Engineer: The target is a bacterial VRR-NUC domain-containing protein.

Target sequence: MRESGIQRNILKALNALPQTKAINLHGSAYMEAGTPDLLCVSKGRVYFLEVKRPGHKATSIQQHVQRAWRDAGARVAVVTSASEALQVVSQSYPDSNEG

Starting minibinder: DKDKEEEDDEDFLAAILEFVESVQKFFKEAKKVRKEARKNGNPEEVRKVLKKFKEKAKKFLEQLEALALRYKRDDSPGRRVIRVLKALLRAFFQ

Analyst: All structures here, and all verdicts on whether binding rises, falls or holds, are computed rather than measured.

Engineer: Do V20I, F27L, V84E and A87G make this binder stickier to the target?

Analyst: No, it is predicted to be far less sticky, with no reliable bound arrangement. In the starting binder, Val20 touches target Lys21 and Ile23, Phe27 meets target Leu25, and Ala87 meets target Trp69. Binder Val84 sits in a greasy patch including target Val46, Phe48 and Trp69. Burying a charged glutamate there is probably costly, though no single edit can be blamed.

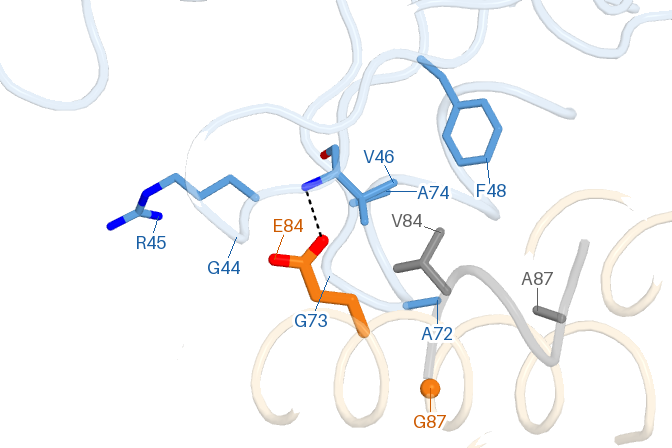
V84E and A87G near target Val46, Phe48 and Ala72, with old side chains gray, new ones orange and target residues blue. These views use one predicted model apiece and draw its polar contacts as dashes; a bond that most other predictions lack is treated as absent in the text.

Engineer: Is it correct to say that the R34K, R80E, L85K and L88M variant outperforms the starting design?

Analyst: Incorrect; it is predicted to underperform badly and cannot be placed with confidence. Originally, binder Arg34 touches target Ala29, Arg80 pairs with target Asp95, and Leu88 rests on target Met31, Phe48 and Trp69. Reversing the charge at 80 may hurt, as may putting lysine at 85, beside the target's nonpolar Leu39.

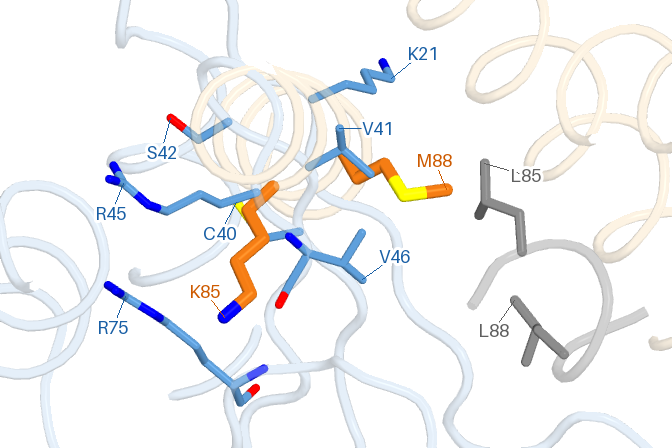
L88M and L85K overlaid on the earlier pose, with target Val41, Arg45 and Val46.

Engineer: Assess whether V20Y with V84Y damages binding.

Analyst: It does; modelled binding suffers greatly, and no dependable pose emerges. Both binder valines, on helices 1 and 3, already fit against the target, so tyrosine may be too bulky at one site or both.

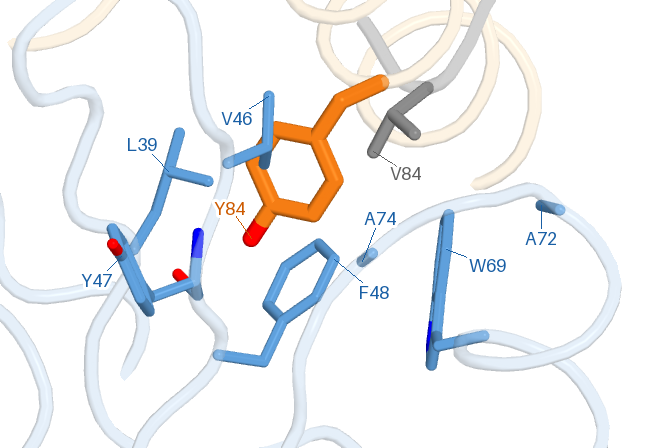
V84Y overlaid on the earlier pose, with target Val46, Phe48 and Trp69.

Engineer: True or false: the F27N variant binds less tightly than the starting design.

Analyst: True, it is expected to bind less tightly. Binder Phe27, on helix 1, lies against target Leu25, whereas the variant has no clear placement. A small polar asparagine presumably cannot replace the ring's hydrophobic surface.

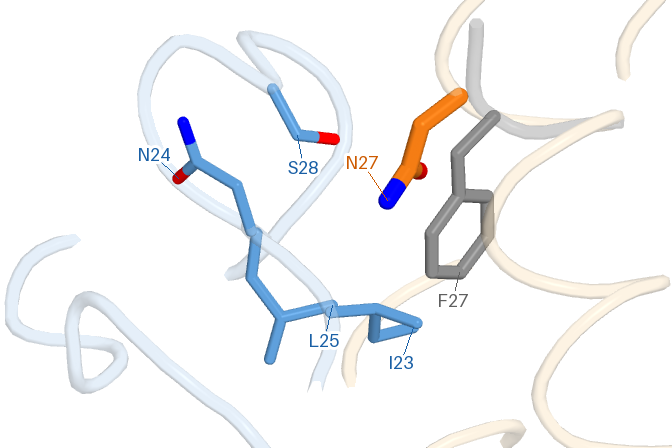
F27N beside target Ile23, Asn24 and Leu25.

Engineer: Relative to the start, do L17M, Q24L, F53W and R83A give a tighter or a looser binder?

Analyst: Much looser, by prediction, with no trustworthy pose. The edits remove two hydrogen-bonding side chains: binder Gln24 bonds to target Lys21, and binder Arg83 to the backbone of target Ala72. They also reshape binder Leu17, beside target Gln19, and binder Phe53, beside target Tyr30. Any of these could contribute.

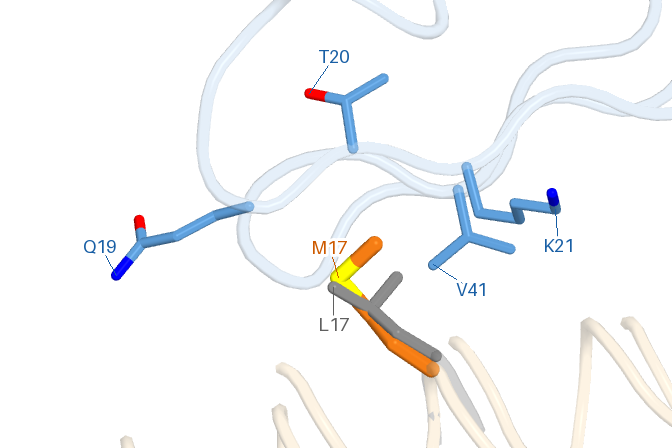
L17M overlaid on the earlier pose, with target Gln19, Thr20, Lys21 and Val41.

Engineer: Is binding enhanced by L88F?

Analyst: Yes, predicted binding is enhanced, and this becomes the working design. On binder helix 3, phenylalanine keeps leucine's contacts with target Met31, Phe48 and Trp69 and adds Leu25 and Leu39. The larger ring seems to fill this hydrophobic pocket better, even though binder Val84 loses touch with target Phe48 and Trp69, and binder Ala87 eases off that tryptophan.

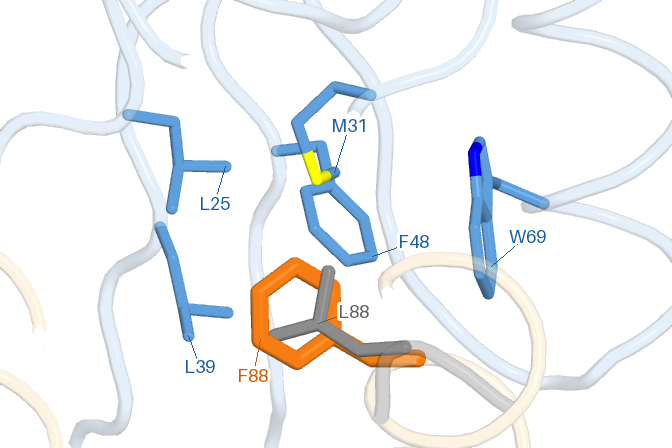
L88F among target Leu25, Met31, Leu39, Phe48 and Trp69.

Engineer: Do L17A, R34Q, F53L and A87L make the working design stickier?

Analyst: No, far less sticky in the prediction, and its position is uncertain. Three contacting binder residues shrink: Leu17 against target Gln19, Thr20 and Val41; Arg34, bonded to the backbone of target Gly27; and Phe53 against target Tyr30. Meanwhile, position 87 grows beside target Trp69. This trial cannot separate lost contact from crowding.

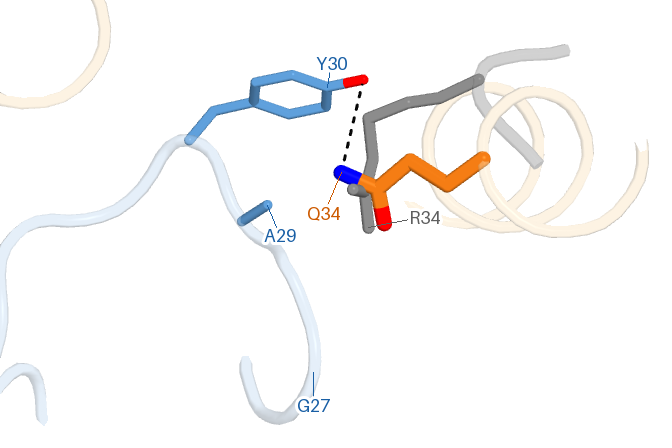
R34Q near target Gly27, Ala29 and Tyr30.

Engineer: Is it correct that L13R with Q24E outperforms the working design?

Analyst: Incorrect; computed performance is on par, so neither edit is kept. Binder Arg13 retains leucine's contact with target Lys43 and adds hydrogen bonds to its backbone and to target Gln19. Binder Glu24 turns the hydrogen bond with target Lys21 into a salt bridge. Such polar gains may only repay the cost of shedding water, and binder Phe53 also leaves target Tyr30.

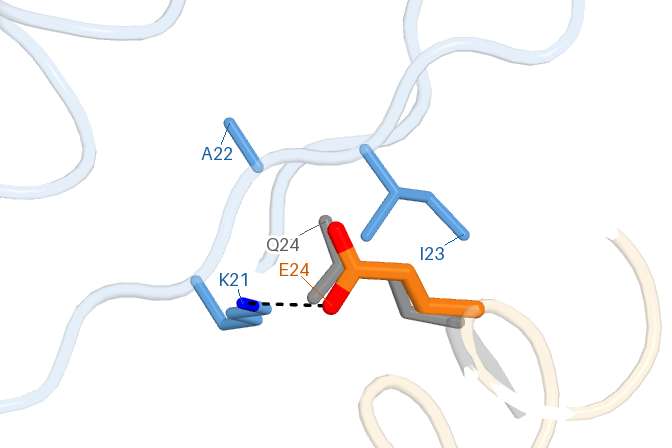
Q24E beside target Lys21, Ala22 and Ile23.

Engineer: Assess whether R80A damages binding.

Analyst: It doesn't; predicted binding is stable, though the edit is not adopted. In the working design, binder Arg80 lies near target Arg45, another positive charge, while alanine makes no lasting contact. The arginine appears to add little overall.

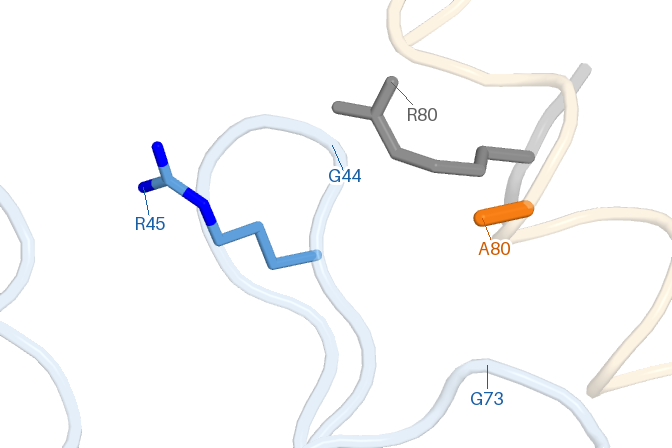
R80A near target Gly44, Arg45 and Gly73.

Engineer: True or false: the L50F, V81I, L85K and F88L variant binds less tightly than the working design.

Analyst: True, far less tightly as modelled, with no convincing pose. Binder Leu50, against target Tyr30, and binder Val81, against target Val41 and Gly44 through Val46, both grow. F88L undoes the earlier gain, and L85K puts a charge where leucine touches target Leu39. Since the starting design docks with leucine at 88, that reversal is probably not the whole explanation.

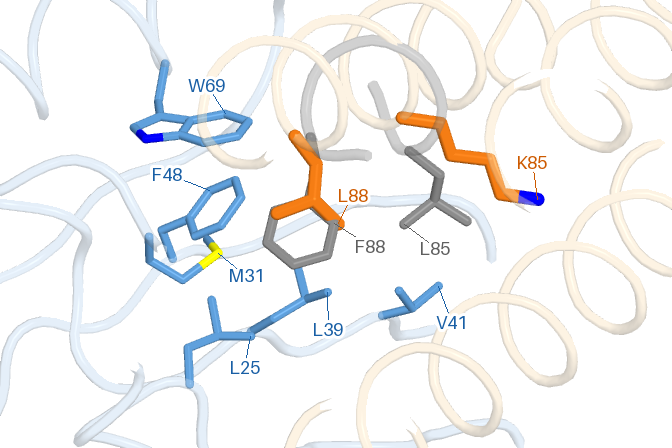
F88L and L85K among target Leu25, Leu39, Phe48 and Trp69.

Engineer: Relative to the working design, is the E21Y, Q24M, A87L and F92M variant tighter or looser?

Analyst: Far looser, according to the prediction, and its contacts are unresolved. Beforehand, binder Glu21 and Gln24 both engage target Lys21, Ala87 grazes target Trp69, and Phe92 covers target Met31. Depriving that lysine of an acidic neighbour and a hydrogen bond is one plausible cause among several.

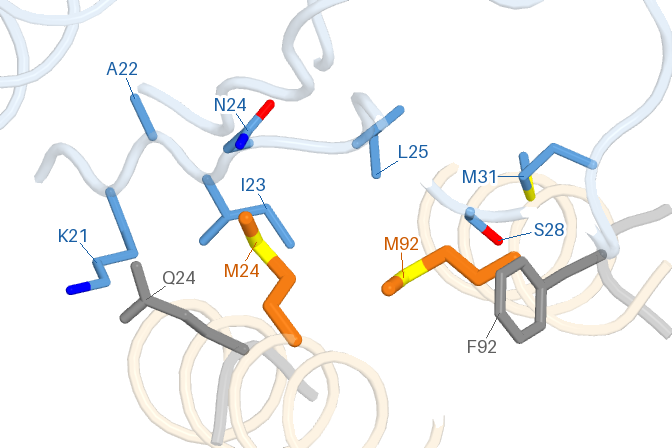
Q24M and F92M overlaid on the earlier pose, with target Lys21, Ile23 and Met31.

Engineer: Is binding enhanced by L17V with A87K?

Analyst: Yes, computed binding is enhanced, and both edits join the working design. Where alanine only brushes target Trp69, binder Lys87 lies against both Trp69 and Ala68, plausibly using its long hydrocarbon stem. Binder Val17 keeps target Gln19 but gives up Thr20 and Val41, and binder Ile16 picks up the latter. Neither edit can be credited alone.

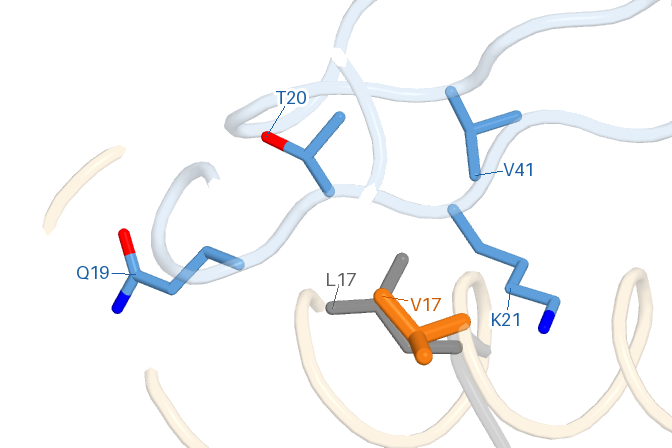
L17V beside target Gln19, Thr20, Lys21 and Val41.

Engineer: Does V20M make the binder stickier?

Analyst: No, it is predicted to be less sticky, so valine stays. Methionine keeps valine's contacts with target Lys21, Ile23 and Val41 and also reaches Leu39 and Cys40. The contacts alone don't explain the loss; perhaps the longer, flexible chain fits only with strain.

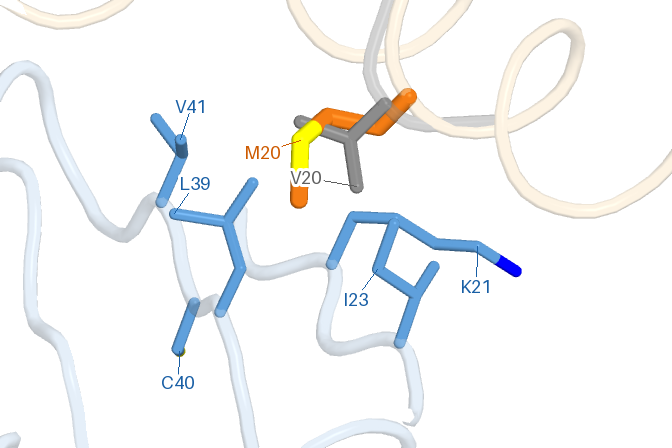
V20M among target Lys21, Ile23, Leu39, Cys40 and Val41.

Engineer: Is it correct that R80F, L85R, K87R and F92I together outperform the working design?

Analyst: Incorrect; the variant is expected to fall far short, with no credible pose. It replaces binder Lys87, against target Ala68 and Trp69, and binder Phe92, now against target Tyr30. Binder Arg80 hardly reaches the target, and Leu85 has no steady contact. Arginine at 85 might disturb the binder's own packing, but that is conjecture.

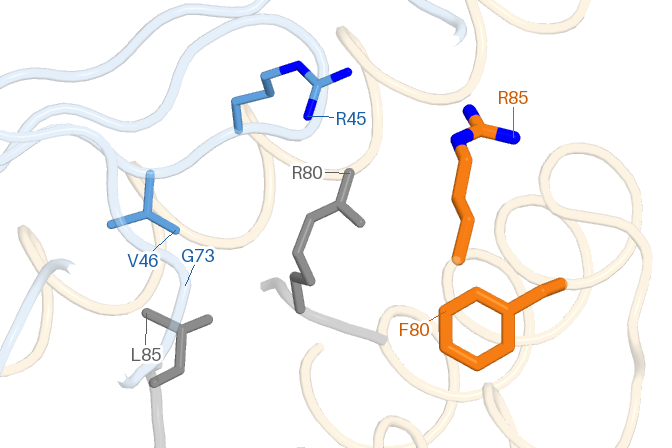
R80F and L85R overlaid on the earlier pose, with target Arg45, Val46 and Gly73.

Engineer: Assess whether A91W damages binding.

Analyst: It doesn't; modelled binding holds steady, and the working design is unchanged. Binder Ala91 touches target Met31, whereas tryptophan reaches target Glu32, Thr35 and Trp69. The binder shifts, gaining some contacts and losing others, including that of its Val84 with target Trp69. The trades seem to cancel.

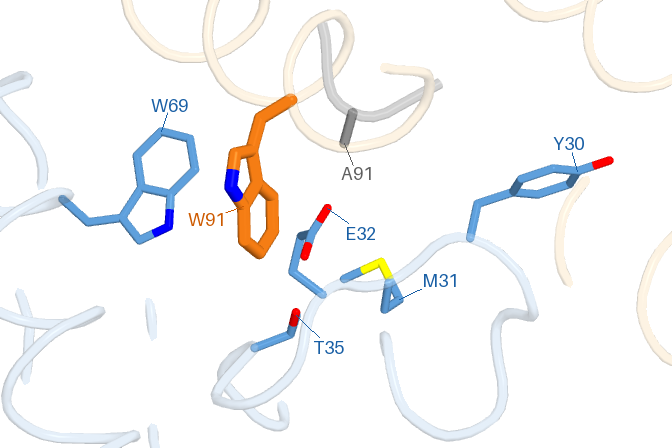
A91W near target Met31, Glu32, Thr35 and Trp69.

Engineer: True or false: the E6A, R34A, F53V and A91M variant binds less tightly than the working design.

Analyst: False; it is predicted to bind more tightly, and all four edits are kept. Binder position 6 has no steady contact either way, and R34A removes a hydrogen bond to target Tyr30. Binder Val53, on helix 2, meets that tyrosine, which Phe53 no longer reaches in the working design. Binder Met91 trades alanine's packing against target Met31 for glancing contacts. As the pose shifts, binder Phe27 leaves target Leu25 for Met31 and gains a backbone hydrogen bond with target Tyr30. Better seating on this loop may be the reason, but no edit is isolated.

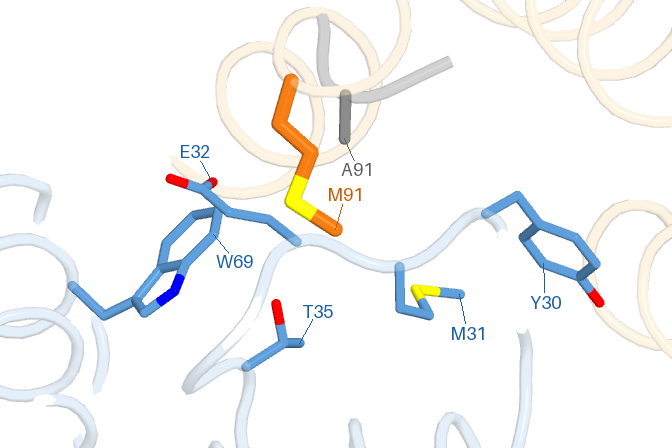
A91M near target Tyr30, Met31, Glu32, Thr35 and Trp69.

Engineer: Which design is best overall?

Analyst: The one carrying E6A, L17V, R34A, F53V, A87K, L88F and A91M. It is predicted to bind far better than the start, with a confidently modelled interface.

Final sequence: DKDKEAEDDEDFLAAIVEFVESVQKFFKEAKKVAKEARKNGNPEEVRKVLKKVKEKAKKFLEQLEALALRYKRDDSPGRRVIRVLKKFLRMFFQ

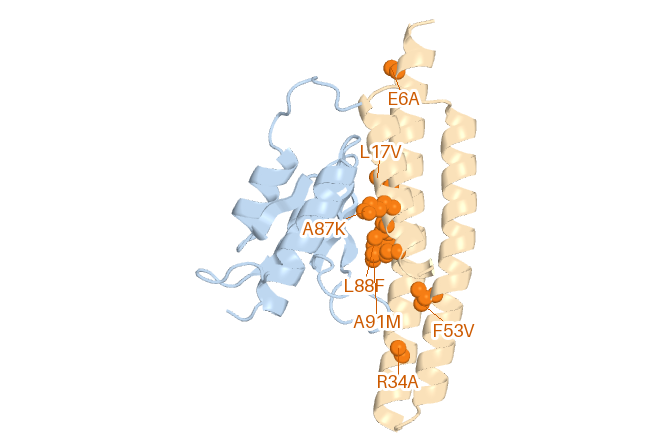
The final complex, with the target pale blue, the binder pale orange and side chains that differ from the start as orange spheres.

Engineer: What does this target want from a binder?

Analyst: The predictions favor a hydrophobic anchor on binder helix 3. The best evidence is for Phe88, in the pocket of target Leu25, Met31, Leu39, Phe48 and Trp69. Nearby, compact valines at binder 81 and 84 cover target Val46, Arg83 bonds to the backbone of target Ala72, and a long lysine at 87 suits target Trp69, though these are never tested singly.

On helix 1, they favor valine over methionine at 20, phenylalanine over asparagine at 27, and apparently glutamine or glutamate at 24 to partner target Lys21. Nonpolar binder residues at 27, 50, 53 and 92 surround target Tyr30. Binder positions 80 and 91 look more forgiving.

Avoid extra length at binder 20 and a small polar residue at 27. Charge or bulk at 84 and positive charge at 85 also look unfavorable, although those warnings rest on combined edits.